Biochemist: The target is a mitochondrial inner membrane protease subunit from Psoroptidia.

Target sequence: MMIIKMNFLYWTTKVIRMNFHTTRNYRQLTKSLNATKKLFVYNDKQNIIGTFDKLKNAIRTFTVVVATTWCITRYFAEPILLQGPSMEPTILHNDIIIAEKYTAAFHRNDYKRGDIVVVRSPMNPHQFICKRIAAMPGDIISERFHFSNYRQTVQKGHVWLMGDNKTNSTDSREFGALPMGLIIGRVIYRIWPLNRIENLKNQFVESNKKDF

Starting antibody Fv, each chain numbered sequentially: VH: DVQLQESGPSLVKPSQTLSLTCSVTGDSITRGLWSWIRKFPGNRLEYMGYVNSKGKVYYNPSLKSRISITRDTSKNQYYLDLNSVTTEDTATYYCANLGRFYWGQGTLVTVSA VL: DIVLTQSPATLSVTPGNSVSLSCRASQSVEMMLHWYQQKSHESPRLLIKYAAFRESGIPSRFRGRGRGTRFRLSINSVETEDFGMYFCQQQSQGTFTFGGGTKLEIK

Backbone model:
């Protein structure tokens, strides 16, 4: 099973910590303290006001960066750490991918066969899974069982999901077709590890529809 | 079409083990989540447990000390054993695949001396 | 464990009128809530899956809505065949639970 650790709080905290580490600077702290020590003359009020203006601008810039980052990761695209074997060899354990969230928010009907999607797990609503769309609404699913093929049509508004590692994946073979409303994003790139950066969107065209 | 059919005794004495069989046709029990649910006389439904595609079993904690769910993939059947039954275990027992929403017809099991 | 509370316990309605049944979860189950109808001596029949998606063959007068902890099943213009028990069922963290049920009966 491809386990997706998609935690908005975790991601937001990690981004904030990275920003804090880059902005926590002994020089800035020392500069602020030195500025307050230089109160000597009638004109020293202007130096204090200038220091407060710089601090005010720094706080405003920080707030804008945090708010912009929050908006981008909530509505447009998000890096996601993926864990588990279900999408091997396409996506390996501990790969970091970029998922675009625009289609899920605004254009749900734009999904296609072969898209790699991040969906909310039907078994654990607080977990997310990453699978490939193997069938779209109106497609016929054929499953072999002993001497019979079992056929069903994918319901309108639903997708049939399969892991690329078919022998080690919990997917629509277990829980059936899932509504597109459970999709929160579409995987477009792997960005980590650095030696395996890859555009995963191109695999939409190369998808093999014989996966049934 | 997928069909699930419960079979087993309709009467069990207190302290004995209730044993039921679910026979599945039209789908393989090596796929999906194969569960047991019971309905008490007061129209209350209780999930009992399930076995997944890899044969791992999960139980309702309230029954964990008394329940066993097993399967036989060669017969395409899965089983319920409920130990040390009391009259409070009188219910209609259903087999079901809750992931794909298949239900059996149910079998009434009465526990009485 | 997640507790599902259905209300009302009994709902009396004249055929042709519309009703709404409630199911509340003690913790968020997001969209992983399903609605079943059960008539006397029958197995549960799936009506609505994943909070809002009608199962094939279910009349359009049945509609589900909700997300998180609050869910409703609406029946527009109740027909005589609609009377019976209605259950909600959730799945979370590998567990399944059922609500206590709502009995829909003729007024």
């Amino acid at each position: 099973m491809m386990i997706i650790k998609m935690n908005f709080l975790y991601w937001t905290t990690k981004v904030i910590r990275m920003n804090f580490h880059t902005t926590r600077n002994y020089r800035q702290l020392t500069k602020s303290l030195n500025a307050t020590k230089k109160l000597f003359v009638y004109n020293d009020k202007q130096n204090i006001i200038g220091t407060f203006d710089k601090l005010k601008n720094a706080i405003r810039t920080f707030t804008v960066v945090v708010a912009t980052t929050w908006c981008i990761t909530r509505y447009f695209a998000e890096p996601i750490l993926l864990q588990g074997p279900s999408m091997e060899p396409t996506i390996l354990h501990n790969d970091i991918i970029i998922a675009e969230k625009y289609t899920a928010a605004f254009h749900r009907n734009d999904y296609k066969r072969g898209d790699i999607v991040v969906v909310r797990s039907p078994m654990n609503p607080h977990q997310f899974i990453c699978k490939r769309i193997a069938a779209m609404p109106g497609d016929i699913i054929s499953e072999r069982f002993h001497f019979s093929n079992y056929r069903q049509t994918v319901q309108k508004g639903h997708v049939w999901l399969m892991g690329d590692n078919k022998t080690n994946s919990t997917d629509s073979r277990e829980f059936g077709a899932l509504p597109m409303g459970l999709i929160i994003g579409r995987v477009i790139y792997r960005i980590w590890p650095l030696n395996r950066i890859e555009n995963l969107k191109n695999q939409f065209v190369e998808s093999n529809k014989k996966d049934f | 079409d997928v069909q699930l059919q419960e079979s087993g005794p309709s009467l069990v004495k207190p302290s004995q083990t209730l044993s039921l069989t679910c026979s599945v046709t039209g789908d393989s029990i090596t796929r999906g989540l194969w569960s047991w649910i019971r309905k008490f006389p007061g129209n209350r439904l209780e999930y009992m447990g399930y076995v997944n595609s890899k044969g791992k079993v999960y139980y309702n904690p309230s029954l964990k000390s008394r329940i066993s769910i097993t399967r036989d993939t060669s017969k395409n059947q899965y089983y319920l054993d409920l130990n040390s039954v009391t009259t409070e275990d009188t219910a209609t027992y259903y087999c079901a695949n809750l992931g794909r929403f298949y239900w059996g017809q149910g079998t009434l099991v009465t526990v009485s001396a | 464990d997640i507790v599902l509370t259905q209300s009302p316990a009994t709902l009396s309605v004249t055929p042709g009128n519309s009703v709404s049944l409630s199911c509340r979860a003690s913790q968020s189950v997001e969209m992983m809530l399903h609605w079943y109808q059960q008539k006397s001596h029958e197995s549960p029949r799936l009506l609505i899956k994943y909070a809002a998606f009608r199962e094939s063959g279910i009349p359009s007068r049945f509609r589900g809505r909700g997300r998180g902890t609050r869910f409703r099943l609406s029946i527009n213009s109740v027909e005589t065949e609609d009377f019976g028990m209605y259950f909600c069922q959730q799945q979370s963290q590998g567990t399944f639970t059922f609500g206590g049920g709502t009995k829909l009966e003729i007024k």

Structural biologist: Every structure and outcome here is a model's prediction, with no binding measurements behind it.

Biochemist: What does heavy G99L do?

Structural biologist: This CDR-H3 glycine only grazes target E174, F175 and G176. Leucine is expected to help, and the variant becomes the working design. The new side chain rests against target M123 and F175, probably filling a hydrophobic space that glycine leaves empty. Heavy R100 also settles against F175 and G176.

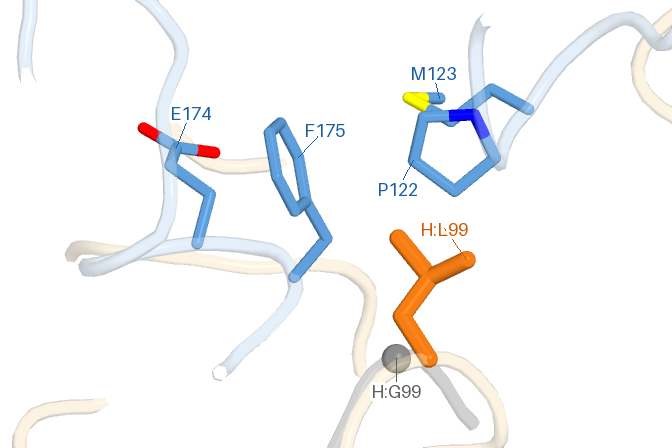
Heavy G99L near target M123 and F175, with the old side chain gray, the new one orange and target residues blue. Only one of the repeated predictions is pictured each time, with dashes for its possible hydrogen bonds; a bond that most other predictions lack is treated as absent in the text.

Biochemist: How about heavy R100N/Y102M with light Y50F/R54I?

Structural biologist: Heavy R100 hydrogen-bonds to target R173's backbone and lies along E174 to G176, while heavy Y102 bonds to target Y150. Light Y50 touches target P122, L178, P179 and L182, and light R54's backbone bonds to target Q155. The variant is less likely to bind, by the model. N100 keeps only a bond to E174's backbone, M102 makes no lasting contact, F50 loses P122 and L178, and I54 scarcely reaches Q155. Any of these losses could be responsible.

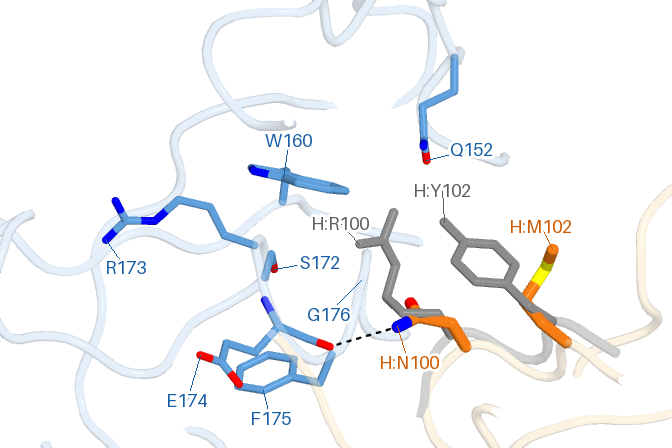
Heavy R100N/Y102M with target R173, E174, F175 and G176.

Biochemist: And heavy R31N, in CDR-H1?

Structural biologist: The arginine forms a salt bridge with target E143. Predicted binding is essentially unchanged, so the working design stays. Asparagine only brushes target E143, R173 and E174, suggesting that the bridge contributes little.

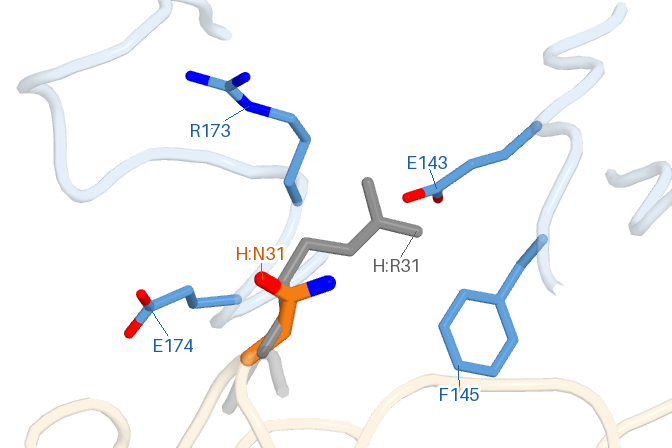
Heavy R31N beside target E143, R173 and E174.

Biochemist: What happens with light S92W?

Structural biologist: This CDR-L3 serine touches target P125. With tryptophan, the model finds binding more likely, and the mutation joins the working design. The ring spans target R120, P125 and H126 and hydrogen-bonds to H126. That broader coverage probably outweighs the contacts lost between light E30 and P125 and between light M32 and target P122.

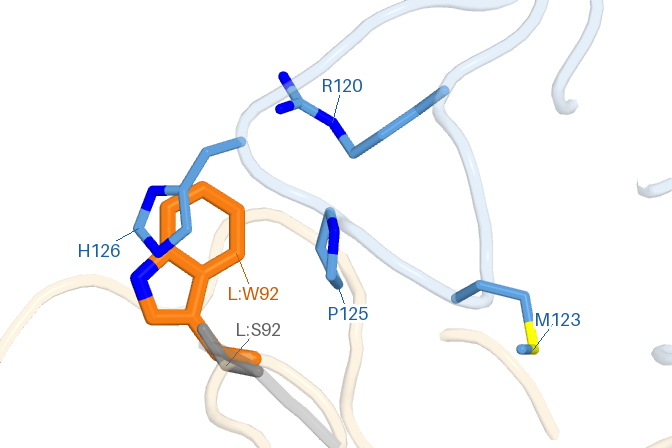
Light S92W with target R120, P125 and H126.

Biochemist: What about light S56K?

Structural biologist: The serine, in CDR-L2, sits against target Q155. Lysine is expected neither to help nor to hurt, and is not kept. It touches the same glutamine, and its charge finds no acidic partner.

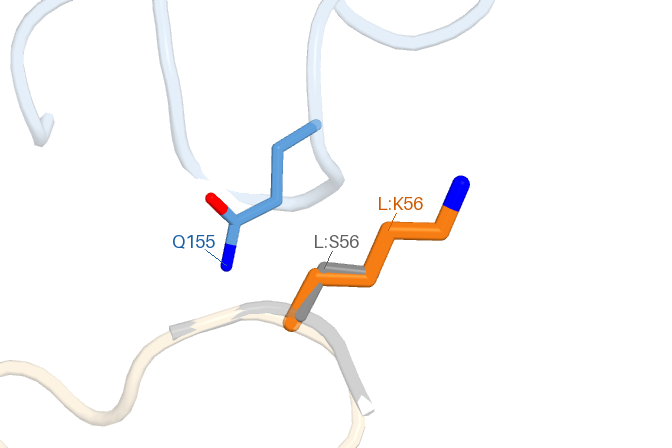
Light S56K next to target Q155.

Biochemist: Take heavy R31E/L33S/R100Y with light S56Q.

Structural biologist: Heavy R31 pairs with target E143 and touches R173, and heavy L33 skims target M123. Heavy R100 now bonds to target Q152 and covers F175 and G176, while light S56 meets target Q155. The combination is expected to hurt. Y100 makes extensive contacts, including hydrogen bonds to target R144 and the backbone of S172 and R173. However, E31 puts negative charge near target E174, S33 makes little contact, and Q56 merely retains Q155. Repulsion is a plausible cause, though nothing isolates it.

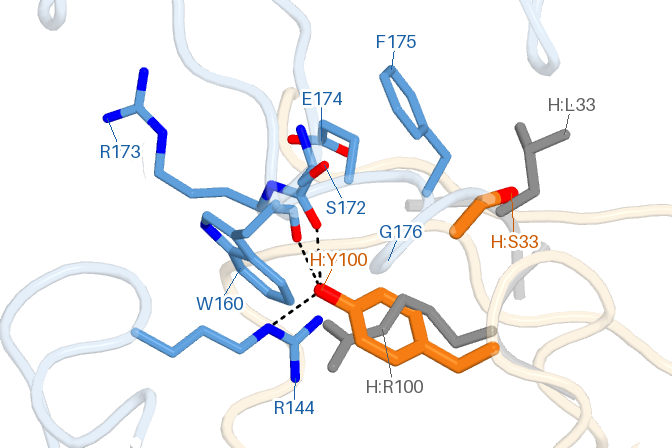
Heavy R100Y/L33S with target R144, W160 and S172 to G176.

Biochemist: How does heavy S28Q/R31K with light E30S/E55K fare?

Structural biologist: Heavy S28 touches target F145, heavy R31 bridges to target E143, light E30 bridges to target R120, and light E55 grazes target Q155. By the model, binding becomes less likely. Q28 adds a bond to target R144's backbone, but K31 and S30 lose their salt bridges and K55 remains peripheral. Heavy R100 trades target Q152 for E143. Since heavy R31N was tolerated, I suspect the lost R120 bridge, without being able to single it out.

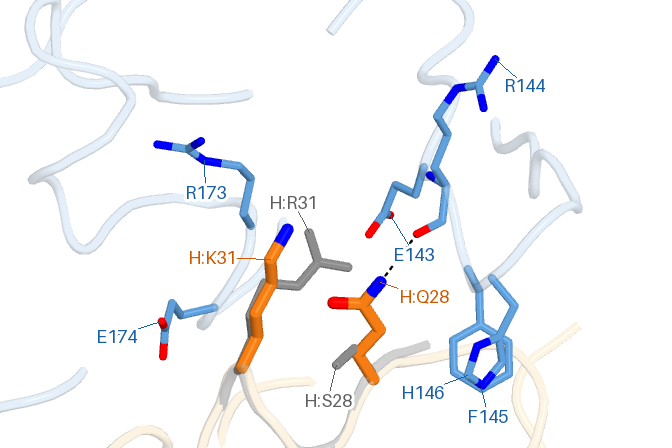
Heavy S28Q/R31K near target E143, R144, F145 and R173.

Biochemist: And light F53Y?

Structural biologist: This CDR-L2 phenylalanine lies over target P179, G181 and L182. The predicted chance of binding holds steady, and the working design keeps phenylalanine. Tyrosine retains only P179, so the full set of contacts seems dispensable, and the hydroxyl brings no evident benefit.

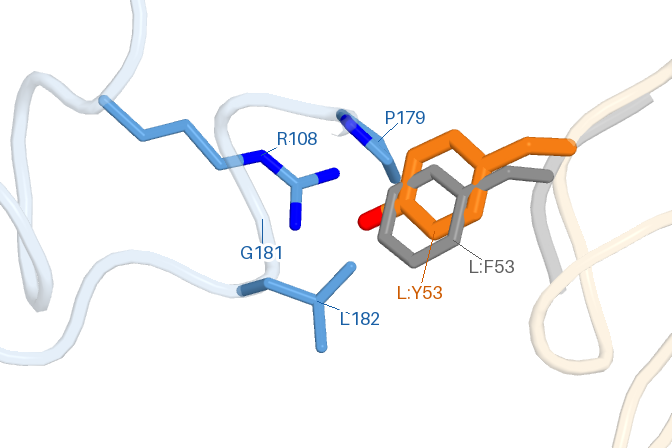
Light F53Y with target P179, G181 and L182.

Biochemist: What does heavy S28R do?

Structural biologist: The serine rests on target F145. Arginine makes no real difference to predicted binding and is left out. It keeps F145, bridges to target E143 and bonds to R144's backbone. The contacts don't explain the lack of gain, although exposed polar interactions often barely repay the cost of displacing water.

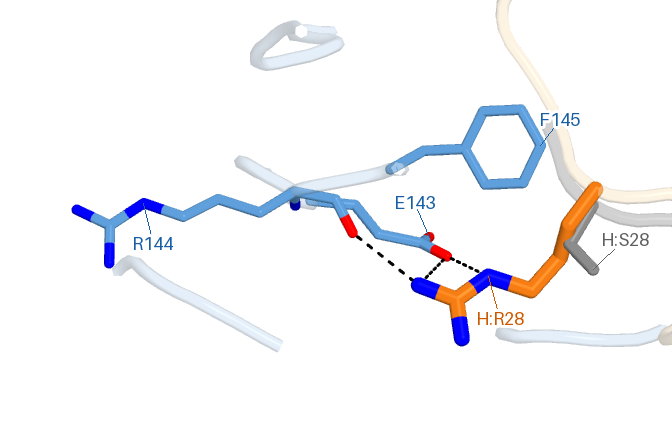
Heavy S28R beside target E143, R144 and F145.

Biochemist: Consider heavy R100K with light Y50N/F53N/E55L.

Structural biologist: Heavy R100 contacts target Q152, F175 and G176. Light Y50 and F53 together cover target L178, P179, G181 and L182, and light E55 just reaches target Q155. This variant is far less likely to bind, by the model. It cannot be placed reliably on the target, so there are no new contacts to read. My inference is that small, polar asparagines cannot replace both rings on that hydrophobic patch, but the other mutations may contribute.

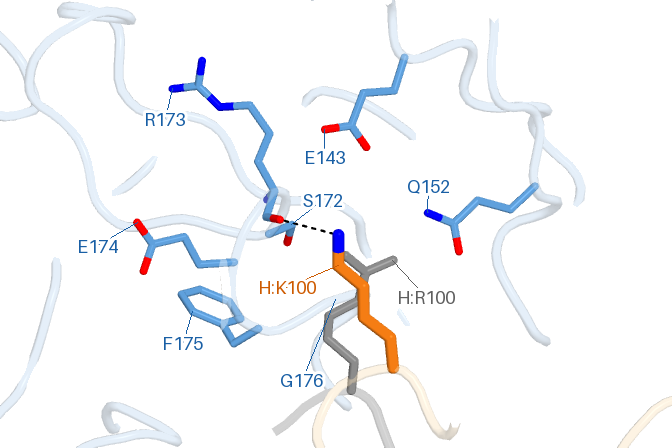
Heavy R100K with target Q152 and R173 to G176.

Biochemist: What about heavy R100K with light M31T/W92S/T95R?

Structural biologist: Heavy R100 starts from those same contacts. Light M31 brushes target L182, light W92 covers target R120, P125 and H126, and light T95 has no consistent partner. The set is expected to be neutral, and the working design stands. K100 bonds to target R173's backbone and lies against E174 and F175. S92 keeps only P125, while T31 and R95 add nothing visible. Something apparently offsets losing the tryptophan, perhaps the lysine, or restored contacts from light S28 to H126 and from light M32 and Y50 to target P122.

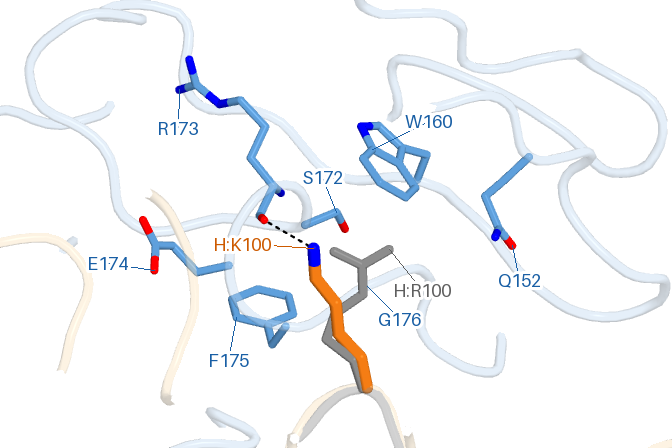
Heavy R100K near target R173, E174 and F175.

Biochemist: And heavy R31L/R100K with light M31E/A52E?

Structural biologist: Heavy R31 meets target E143 and R173, and heavy R100 meets target Q152, F175 and G176. Light M31 hardly reaches target L182, and light A52 has no regular contact. Together the mutations are expected to help, and all enter the working design. Heavy L31 nestles against target F145, R173 and E174, and K100 again bonds to R173's backbone. Light E31 and E52 form salt bridges with target R120 and R108, respectively. Matching those arginines with acids is an attractive explanation, but the credit belongs to the set.

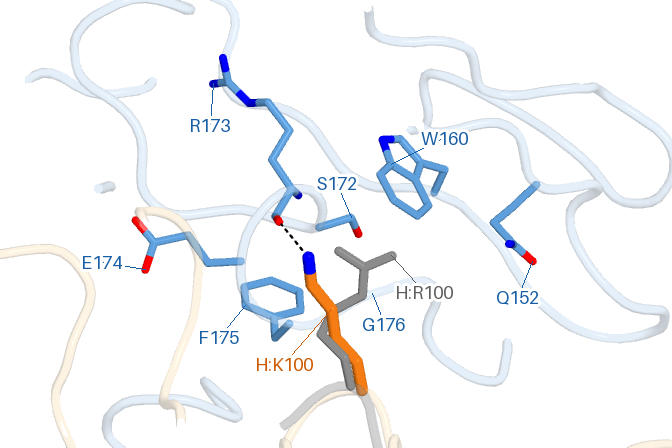
Heavy R100K alongside target Q152, R173, E174 and F175.

Biochemist: What happens with light W92I?

Structural biologist: The tryptophan lies across target R120, P125 and H126. Isoleucine is expected to hurt. It holds P125 and H126 but misses R120, and light E31 also fits less closely against that arginine. Hydrophobicity alone seems insufficient here; the ring's breadth probably matters.

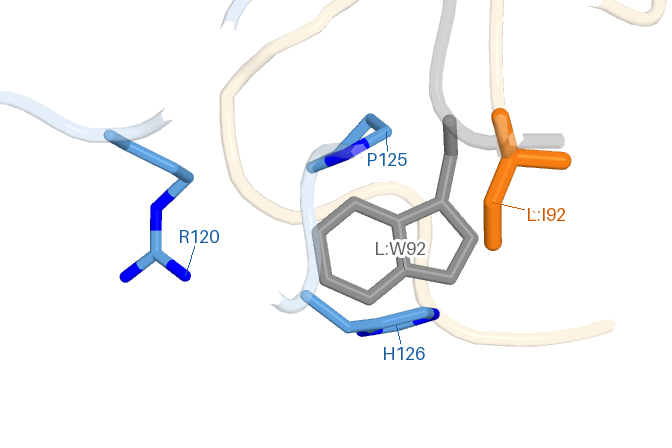
Light W92I with target R120, P125 and H126.

Biochemist: How about heavy L31R?

Structural biologist: The leucine touches target F145, R173 and E174. Restoring arginine leaves the variant about as likely to bind, by the model, so leucine stays. Arginine gives up F145 and regains the bridge to target E143. This suggests that the earlier gain came mainly from the mutations accompanying the leucine.

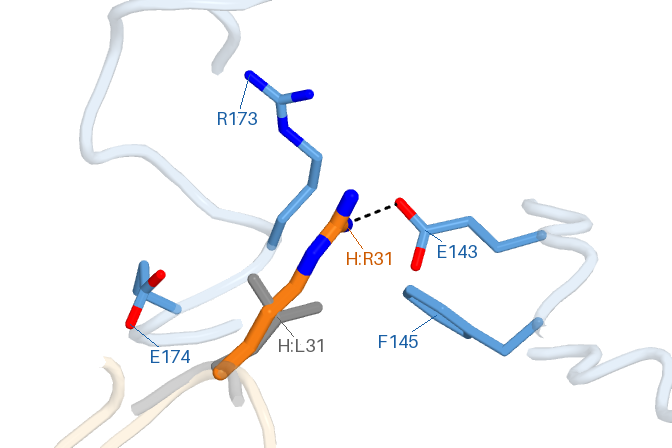
Heavy L31R among target E143, F145, R173 and E174.

Biochemist: And heavy L99I/Y102F with light F53Y/Q91E?

Structural biologist: Heavy L99 contacts target P122, M123 and F175, and heavy Y102 grazes target Y150. Light F53 covers target P179, G181 and L182, and light Q91 bonds to P122's backbone. These changes are expected to hurt badly. I99 loses P122, F102 makes no stable contact, Y53 loses L182, and E91 loses the backbone bond. Light E52's bridge to target R108 also disappears. F53Y alone was tolerated earlier, so I suspect the disruption around P122, especially as a charged glutamate cannot donate a hydrogen bond as glutamine does.

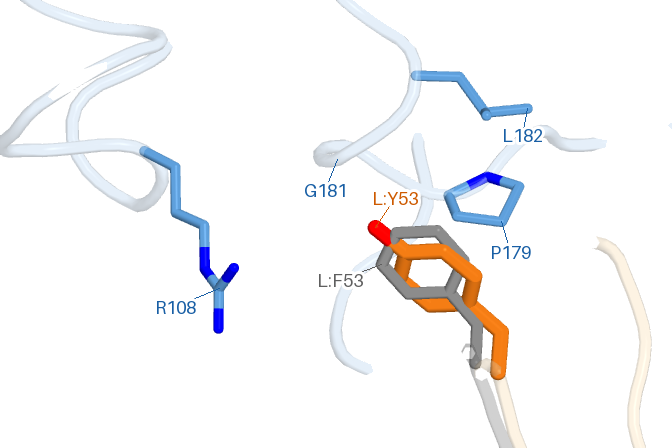
Light F53Y near target R108, P179, G181 and L182.

Biochemist: Which design comes out best?

Structural biologist: The one carrying heavy R31L/G99L/R100K and light M31E/A52E/S92W. By the model, it is far more likely to bind than the starting antibody, and its interface is predicted with confidence.

Final sequences: VH: DVQLQESGPSLVKPSQTLSLTCSVTGDSITLGLWSWIRKFPGNRLEYMGYVNSKGKVYYNPSLKSRISITRDTSKNQYYLDLNSVTTEDTATYYCANLLKFYWGQGTLVTVSA VL: DIVLTQSPATLSVTPGNSVSLSCRASQSVEEMLHWYQQKSHESPRLLIKYAEFRESGIPSRFRGRGRGTRFRLSINSVETEDFGMYFCQQQWQGTFTFGGGTKLEIK

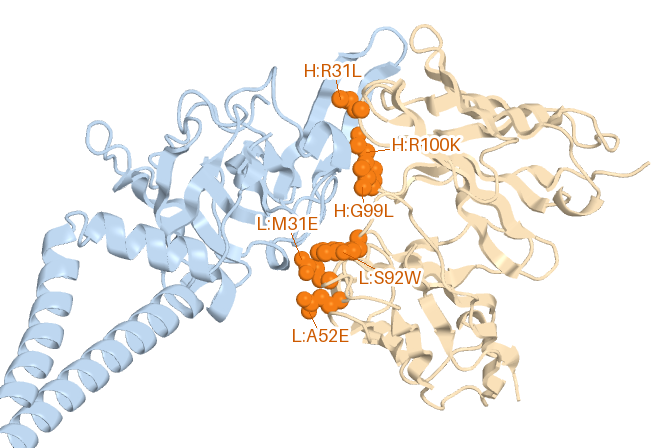
The whole final complex, with the target pale blue, the binder pale orange and side chains that differ from the start as orange spheres.

Biochemist: So what does this target want from a binder?

Structural biologist: The predictions favor leucine at heavy 99, against target P122, M123 and F175, and tryptophan at light 92, across target R120, P125 and H126. Each has support from a single mutation.

With evidence only from combinations, they also favor acids at light 30, 31 and 52 facing target R120 and R108, aromatic rings at light 50 and 53 over the patch around target P179, glutamine at light 91 for target P122's backbone, and lysine or arginine at heavy 100 along target E174 and F175.

Heavy 28, heavy 31 and light 56 tolerate some variety, and salt bridges to target E143 bring no clear predicted gain. Avoid shrinking light 92 to isoleucine and, more tentatively, replacing both CDR-L2 rings with small polar residues, putting an acid near target E174, or charging light 91.